# A minibinder against a helical face of GTP pyrophosphokinase

A phenylalanine ring sits amid lysines, asparagines and small hydrophobic side chains on a mostly helical face of GTP pyrophosphokinase from Enterococcus hulanensis. That face was the target of a 91-residue helical minibinder. Every structure and binding effect described here was computed, not measured.

Target sequence: MRQVSKDLLNAKKIAHKVHYGQVDKAGIAYFEHVKFVSDLGETLDEKIVGYLHDVIEDSEMTIEGLNEYGFSNDILNAIEAITRKKDESWNKYICRVFNNLLATKVKLNDLTHNSDLTRITSPKKVDYDRLAKYKKAIAKLEKVINETNRTLSRLH

Starting binder: SAAEELEELFEFADEVFRRLDRLVRASRDPEDREEFRRLARLKREADEARERFRRRGRDDRESIERDISRMEDITFEMALLRREVLARRRR

Computed backbone of the complex, before any changes:
């Protein structure tokens, strides 16, 4: 039986509070999205960042506020990297995300969930256009992960 | 607008290219020679997109949207190449 860490429980509580009453594009409680992204995580850190990946964008939460909960610098740096900046173009944002491997893996999970059109009743052109954009980003993030693994293999 | 988005991509490509070109020119590492060839190819493709934009104008939405897609791929590849070069040199 897998032990649940204090950091994971805190991340879940923060996300539940921050996203309370918020719905996604499909009309589903936004907490279900961040939970799904967390569940796709393979490591504890990926699960924690999965819960928290939108809390700064969607609330008054700050990196300093999250630091007070005792999250590691690796987690805080990934949350900062995955948070889109004001006036940052999509392409520039994605290129910035891939400089942080943890953020890359969580963003891949985020886009995977957001690319599931079965969650949308009667998808329209805008939904298909968004899907095309997300699939391109998924391919790019997968390439970054593959290139990082290839680089690490050459060091050994 | 689409035209403004494409112009921003040209500027981003110029920025990443200049930084990476300086880094590669300063290197004596033979592996950087292959990366320089990749960078040169990407620069040529970006210049071709810039020339198409100049020639076809700001109102050719389909040409602009195709070149936005191409420039997104080009800027991504340049940025990835820069990441690979910097990572190798930290070792």
């Amino acid at each position: 039986m897998r032990q649940v860490s204090k950091d994971l429980l805190n991340a879940k509580k923060i996300a539940h509070k921050v996203h309370y009453g918020q719905v996604d594009k499909a009309g589903i409680a936004y907490f279900e999205h961040v939970k799904f992204v967390s569940d796709l995580g393979e490591t504890l850190d990926e699960k924690i960042v999965g819960y928290l990946h939108d809390v700064i964008e969607d609330s008054e939460m700050t990196i300093e506020g999250l630091n007070e909960y005792g999250f590691s610098n690796d987690i805080l740096n990934a949350i900062e990297a995955i948070t889109r900046k004001k006036d940052e173009s999509w392409n520039k944002y994605i290129c910035r995300v891939f400089n942080n491997l943890l953020a890359t893996k969580v963003k891949l999970n985020d886009l995977t969930h957001n690319s599931d059109l079965t969650r949308i009743t009667s998808p329209k052109k805008v939904d298909y256009d968004r899907l095309a954009k997300y699939k391109k980003a998924i391919a790019k993030l997968e390439k970054v992960i593959n290139e990082t693994n290839r680089t690490l293999s050459r060091l050994h | 607008s689409a035209a403004e988005e494409l112009e921003e991509l040209f500027e981003f490509a110029d920025e990443v290219f200049r930084r990476l070109d300086r880094l590669v020119r300063a290197s004596r590492d033979p592996e950087d020679r292959e990366e320089f060839r990749r960078l040169a190819r990407l620069k040529r493709e970006a210049d071709e997109a810039r020339e198409r934009f100049r020639r076809r104008g700001r109102d050719d939405r389909e040409s602009i949207e195709r070149d936005i897609s191409r420039m997104e791929d080009i800027t991504f590849e340049m940025a990835l190449l820069r990441r690979e070069v910097l990572a190798r040199r930290r070792r």

Each candidate carried substitutions in the binder and was compared with the baseline, the best design up to that point.

## Around target Cys95 and Lys140

The first candidate was F12L/D73Q/R91H. Binder Phe12 had rested on target Cys95, Asp73 had formed a salt bridge with target Lys140, and the terminal Arg91 had touched target Leu155. The combination was predicted to weaken binding. No reliable complex emerged, and no one substitution could be blamed.

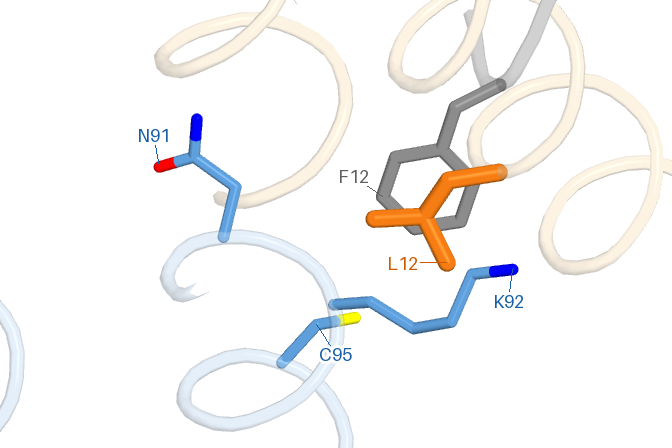
F12L near target Asn91, Lys92 and Cys95, with the old side chain in gray, the new one in orange and target residues in blue. Each close-up shows one of several predicted models, with close polar atoms joined by dashes; the description keeps to bonds found in a majority of the models.

D73N changed only the aspartate paired with target Lys140. Predicted affinity declined from the baseline, and the binder's placement became uncertain. Asparagine has nearly the shape of aspartate without its charge, which suggested that the charge mattered.

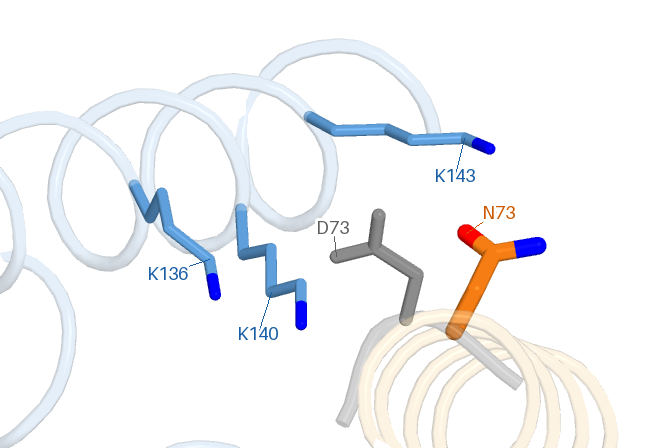
D73N near target Lys136, Lys140 and Lys143.

E72M replaced a helix 3 glutamate that lay against target Asn91 and formed a salt bridge with target Lys136. It improved modelled binding and became the baseline. In a shifted pose, Met72 packed against target Asn91, Ile94, Cys95 and Lys140, while binder Glu5 gained hydrogen bonds to target Asn91. A flexible, nonpolar side chain probably suited this partly hydrophobic patch well enough to offset the losses, including binder Glu77's salt bridge with target Lys143.

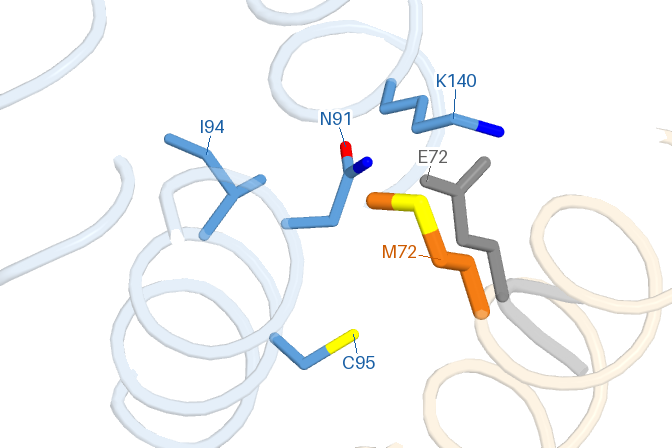
E72M with target Asn91, Ile94, Cys95 and Lys140, the old binder laid onto the new pose.

## The target's Ser89 loop and neighboring helices

Next came E5D/E8Q/R88A. On helix 1, binder Glu5 had hydrogen-bonded to target Asn91, and Glu8 to target Ser89; binder Arg88 had no lasting contact. This variant gained predicted affinity and was carried forward. Asp5 hydrogen-bonded to both target Ser89 and Asn91, and Gln8 to the backbone of target Asp87 and Ser89, while Ala88 stayed clear. A neutral amide may have suited the acidic loop better than glutamate, though no substitution could be credited individually.

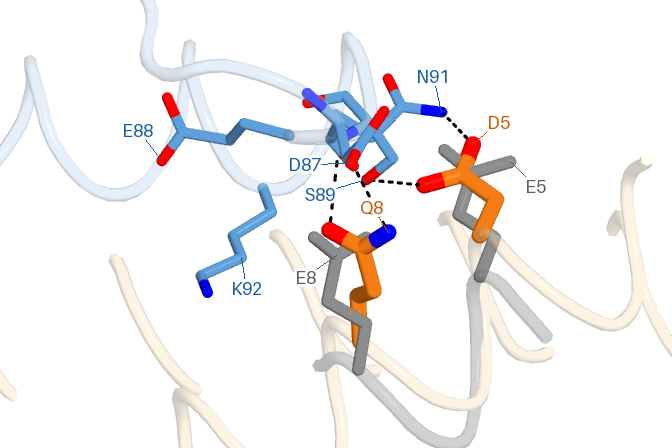
E8Q and E5D with target Asp87, Glu88, Ser89, Asn91 and Lys92.

I68M/L80A/E84D altered helix 3, where binder Ile68 touched target Asn91, and Leu80 and Glu84 touched target Thr151. The binder was then expected to grip far more loosely. Met68 kept its contact, but Ala80 lost touch, Asp84 only grazed the target, and binder Asp5 lost its hydrogen bonds. Shortening neighboring side chains may have left this end of the helix unsupported.

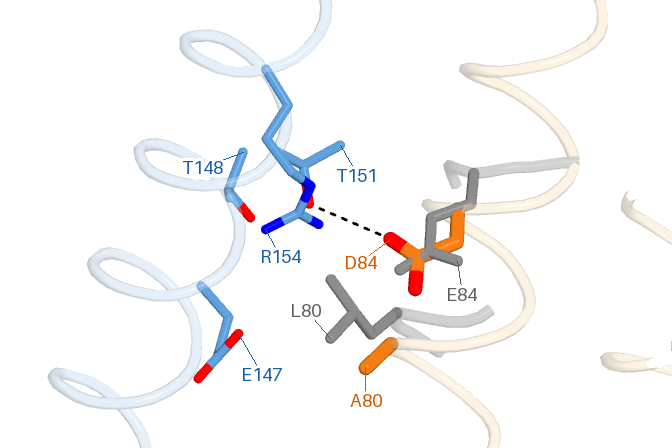
E84D and L80A near target Glu147, Thr148, Thr151 and Arg154.

L9F replaced a helix 1 leucine nestled against target Asn91, Lys92 and Cys95. The prediction was much worse binding, with no dependable pose. A rigid ring was probably too bulky for the space that leucine filled.

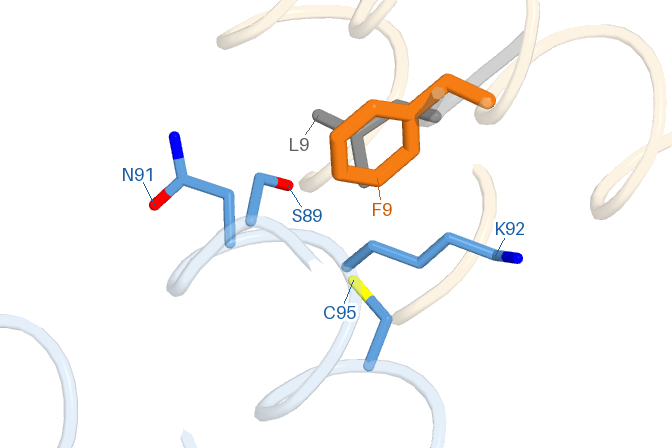
L9F near target Ser89, Asn91, Lys92 and Cys95.

L9Y/F12Y/R83Y changed that leucine along with binder Phe12, which lay on target Lys92, Cys95 and Arg96, and binder Arg83, which hydrogen-bonded to target Thr148 and the Phe98 backbone. The trio was predicted to weaken binding sharply and gave no trustworthy complex. Crowding at binder position 9 would fit the L9F result, although the other tyrosines could have contributed.

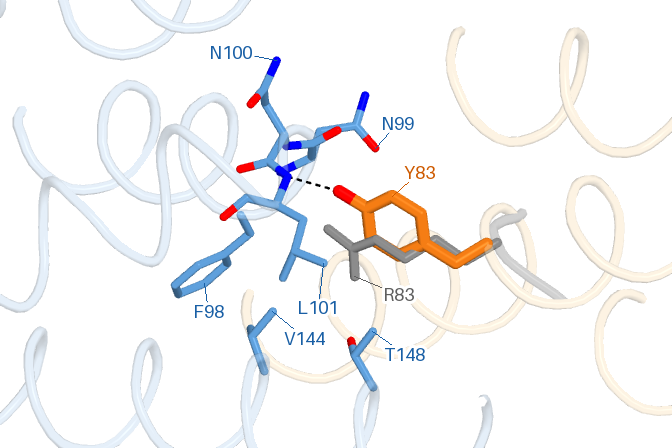
R83Y near target Phe98, Asn99, Asn100, Leu101, Val144 and Thr148.

T75N exchanged a helix 3 threonine lying against target Cys95. Predicted affinity showed no real departure from the baseline, which was retained. Asn75 kept the contact, so either small polar side chain apparently served.

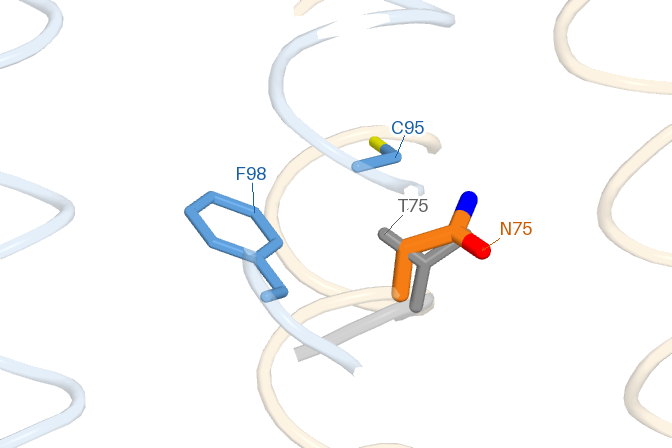
T75N with target Cys95 and Phe98.

D5E restored the longer acid where binder Asp5 hydrogen-bonded to target Ser89 and Asn91. It had essentially no effect on modelled binding, and Asp5 stayed. Glu5 bonded to target Asn91, including its backbone, while binder Gln8 gained a bond to target Ser89. The loop seemed to accommodate either length.

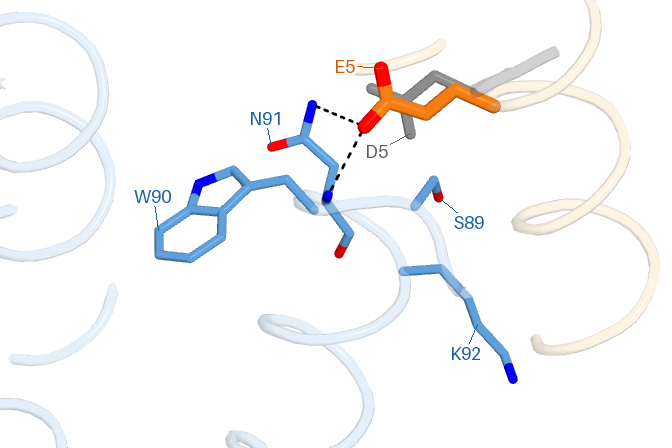
D5E with target Ser89, Trp90, Asn91 and Lys92.

## Target Phe98 and the flanking contacts

F76K replaced the helix 3 ring that packed against target Phe98, Val144 and Glu147. The variant lost much of its predicted affinity and could not be placed reliably. Lysine probably could not supply the broad nonpolar surface, and it brought positive charge near target Lys143.

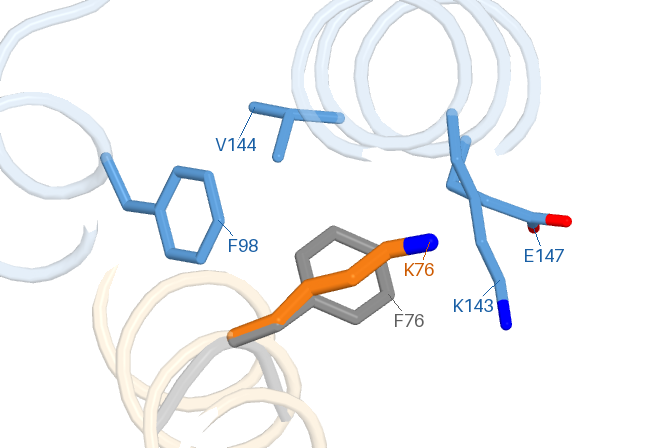
F76K near target Phe98, Lys143, Val144 and Glu147, the variant laid onto the earlier pose.

M72R/D73Q/E84Y changed binder Met72 in the patch around target Cys95, Asp73 opposite target Lys140, and Glu84 beside target Thr151. The expected grip was far looser, with no convincing pose. Adding a positive charge and removing a negative one next to target Lys140 plausibly caused repulsion, but the effects were not separated.

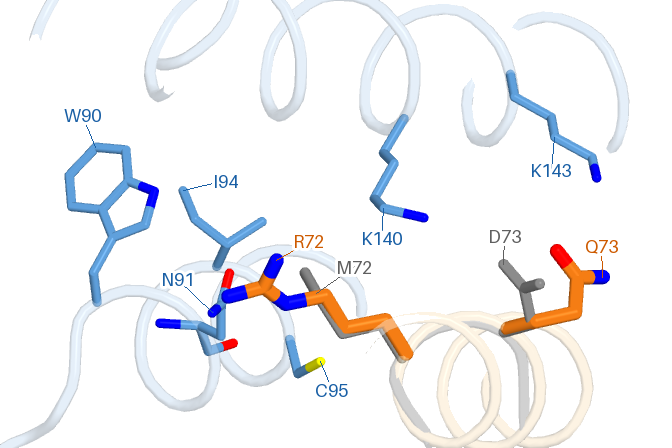
M72R and D73Q near target Trp90, Asn91, Ile94, Cys95, Lys140 and Lys143, the variant laid onto the earlier pose.

R91N altered the binder's last residue, which only brushed target Leu155. The forecast was about the same binding, and the baseline stood. The new asparagine made no lasting contact, while binder Glu84 gained a salt bridge with target Arg154. The terminus apparently contributed little directly.

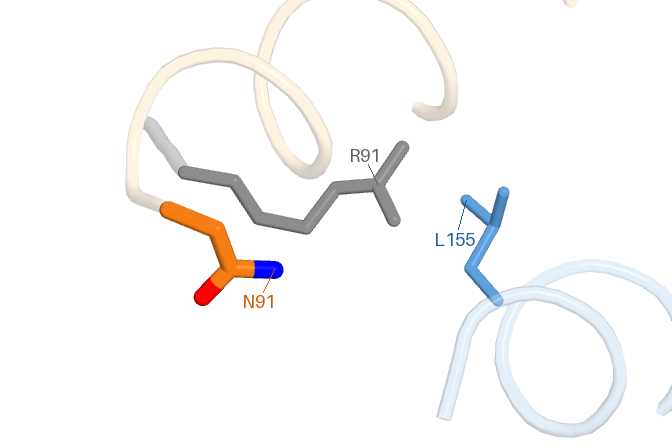
R91N near target Leu155.

D5N replaced the binder aspartate bonded to target Ser89 and Asn91. It was predicted to weaken binding. Asn5 kept the hydrogen bond to the serine but merely touched the target asparagine. Since both aspartate and glutamate had bonded to that asparagine, a carboxylate was probably the better acceptor here.

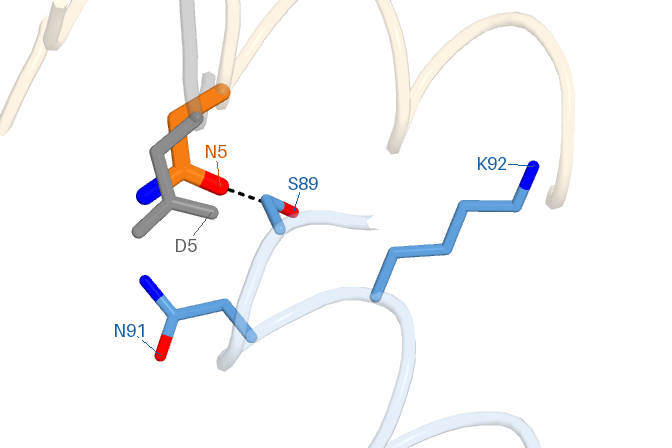
D5N with target Ser89, Asn91 and Lys92.

## Binder helix 3 and its tail

E84H replaced the glutamate resting on target Thr151. Predicted affinity improved, making this the baseline. His84 itself had no steady partner, though binder Ala79 gained packing on target Phe98 and Gln8 a hydrogen bond to target Ser89. Those contacts had also appeared in neutral candidates and did not explain the gain. Removing an acid near target Glu147 may have helped.

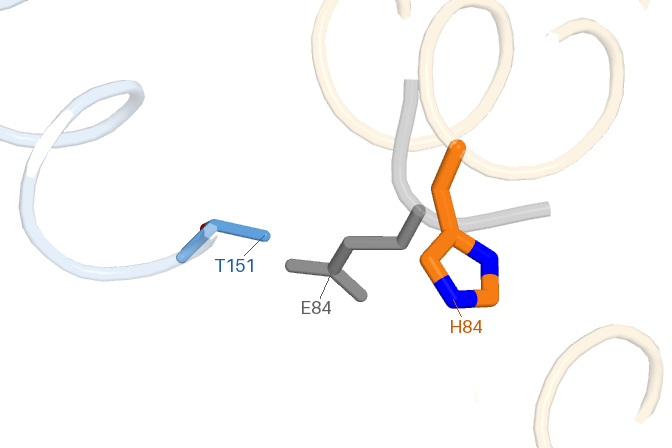
E84H near target Thr151.

D73N was tried on this baseline too, where binder Asp73 still paired with target Lys140. It greatly weakened modelled binding. Asn73 only skimmed target Lys140 and Lys143, supporting the inference that this lysine-rich edge called for a negative charge.

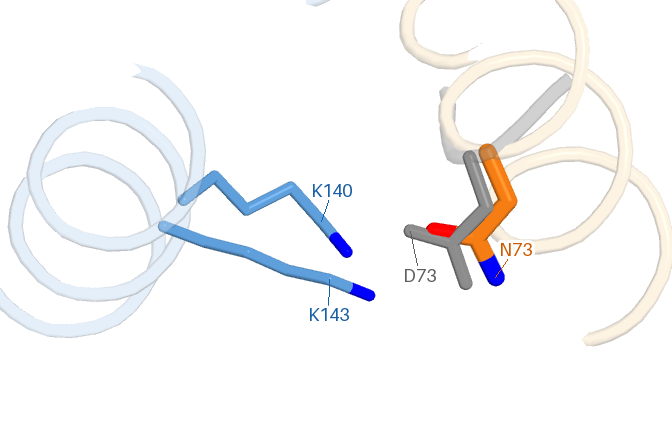
D73N with target Lys140 and Lys143.

F76Q replaced the binder ring lying against target Phe98, Lys143, Val144 and Glu147. The variant suffered a large predicted loss of affinity and had no reliable pose. Neutral glutamine had fared poorly just as lysine had, pointing to lost hydrophobic packing as the likely shared cause.

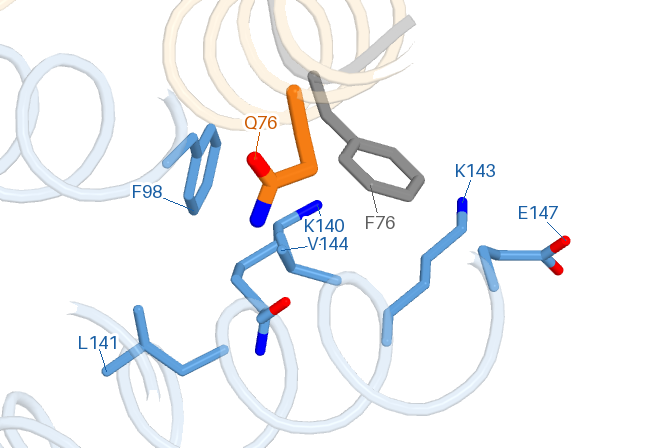
F76Q near target Phe98, Lys140, Leu141, Lys143, Val144 and Glu147, the variant laid onto the earlier pose.

R83H exchanged an arginine that touched target Leu101 and hydrogen-bonded to target Thr148 and the Phe98 backbone. The binder was expected to grip more tightly, and the substitution was kept. His83 gave up the threonine bond but preserved the backbone bond and packed against target Asn99, Asn100 and Leu101. Binder Val16, Thr75 and Ala87 gained contacts with target Asn99, Phe98 and Leu152, respectively, while binder Leu9 left target Cys95. The compact ring probably let this end of the interface settle closer.

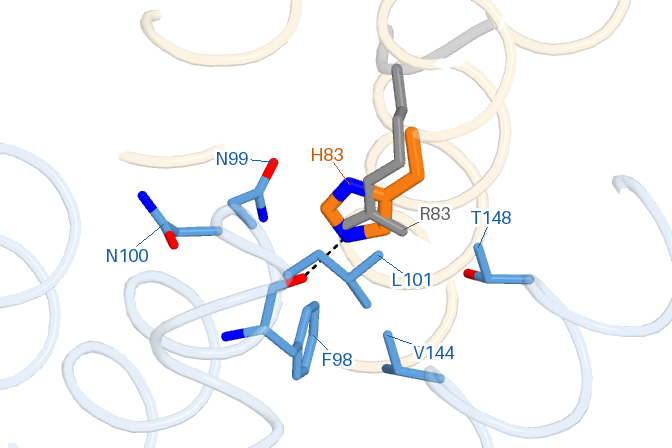
R83H with target Phe98, Asn99, Asn100, Leu101, Val144 and Thr148.

R91L changed the terminal arginine, which grazed target Leu152, Leu155 and His156. The prediction was worse binding, so the arginine stayed. Leu91 found no steady contact, and the distant salt bridge between binder Asp73 and target Lys140 disappeared. The local contacts did not explain that loss.

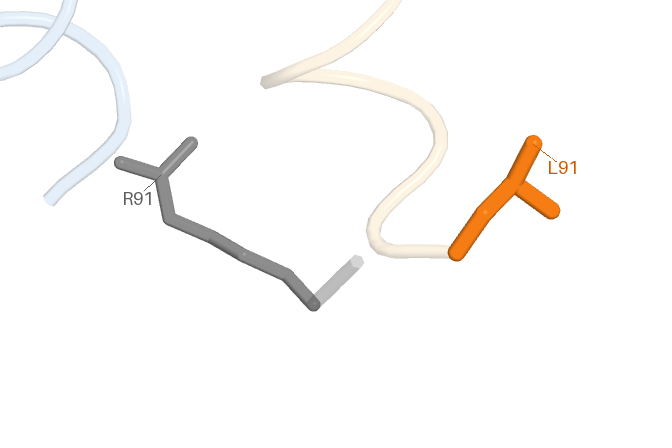
R91L, with the old binder laid onto the new pose and no target residue close enough to be drawn.

## The interface as a whole

The best design carried E5D/E8Q/E72M/R83H/E84H/R88A. It had a confidently modelled interface and was predicted to bind far better than the starting binder.

Final binder: SAAEDLEQLFEFADEVFRRLDRLVRASRDPEDREEFRRLARLKREADEARERFRRRGRDDRESIERDISRMMDITFEMALLRHHVLAARRR

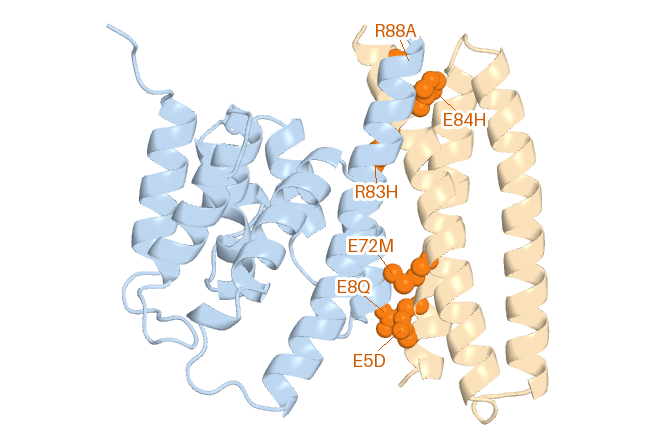
The final complex, with the target in pale blue, the binder in pale orange and side chains that differ from the start as orange spheres.

The predictions favored a nonpolar center: binder Phe76 against target Phe98 and Val144, Met72 beside target Cys95, and Leu9 against target Asn91 and Lys92. Binder Phe12 and Leu80 added packing but were never tested alone. Around that center, the models preferred an acid at binder position 73 for target Lys140, and either acid at binder position 5 for the Ser89 and Asn91 region of the target, with binder Gln8 bonding to the loop backbone. Histidine was favored at binder position 83, bonding to the target's Phe98 backbone, and less explicably at 84, which finally lay against target Thr151 and Leu155.

Binder positions 75 and 91 tolerated asparagine. The predictions argued against an aromatic ring at binder position 9, polar replacements for Phe76, neutralizing position 5 or 73, and leucine at the C-terminus.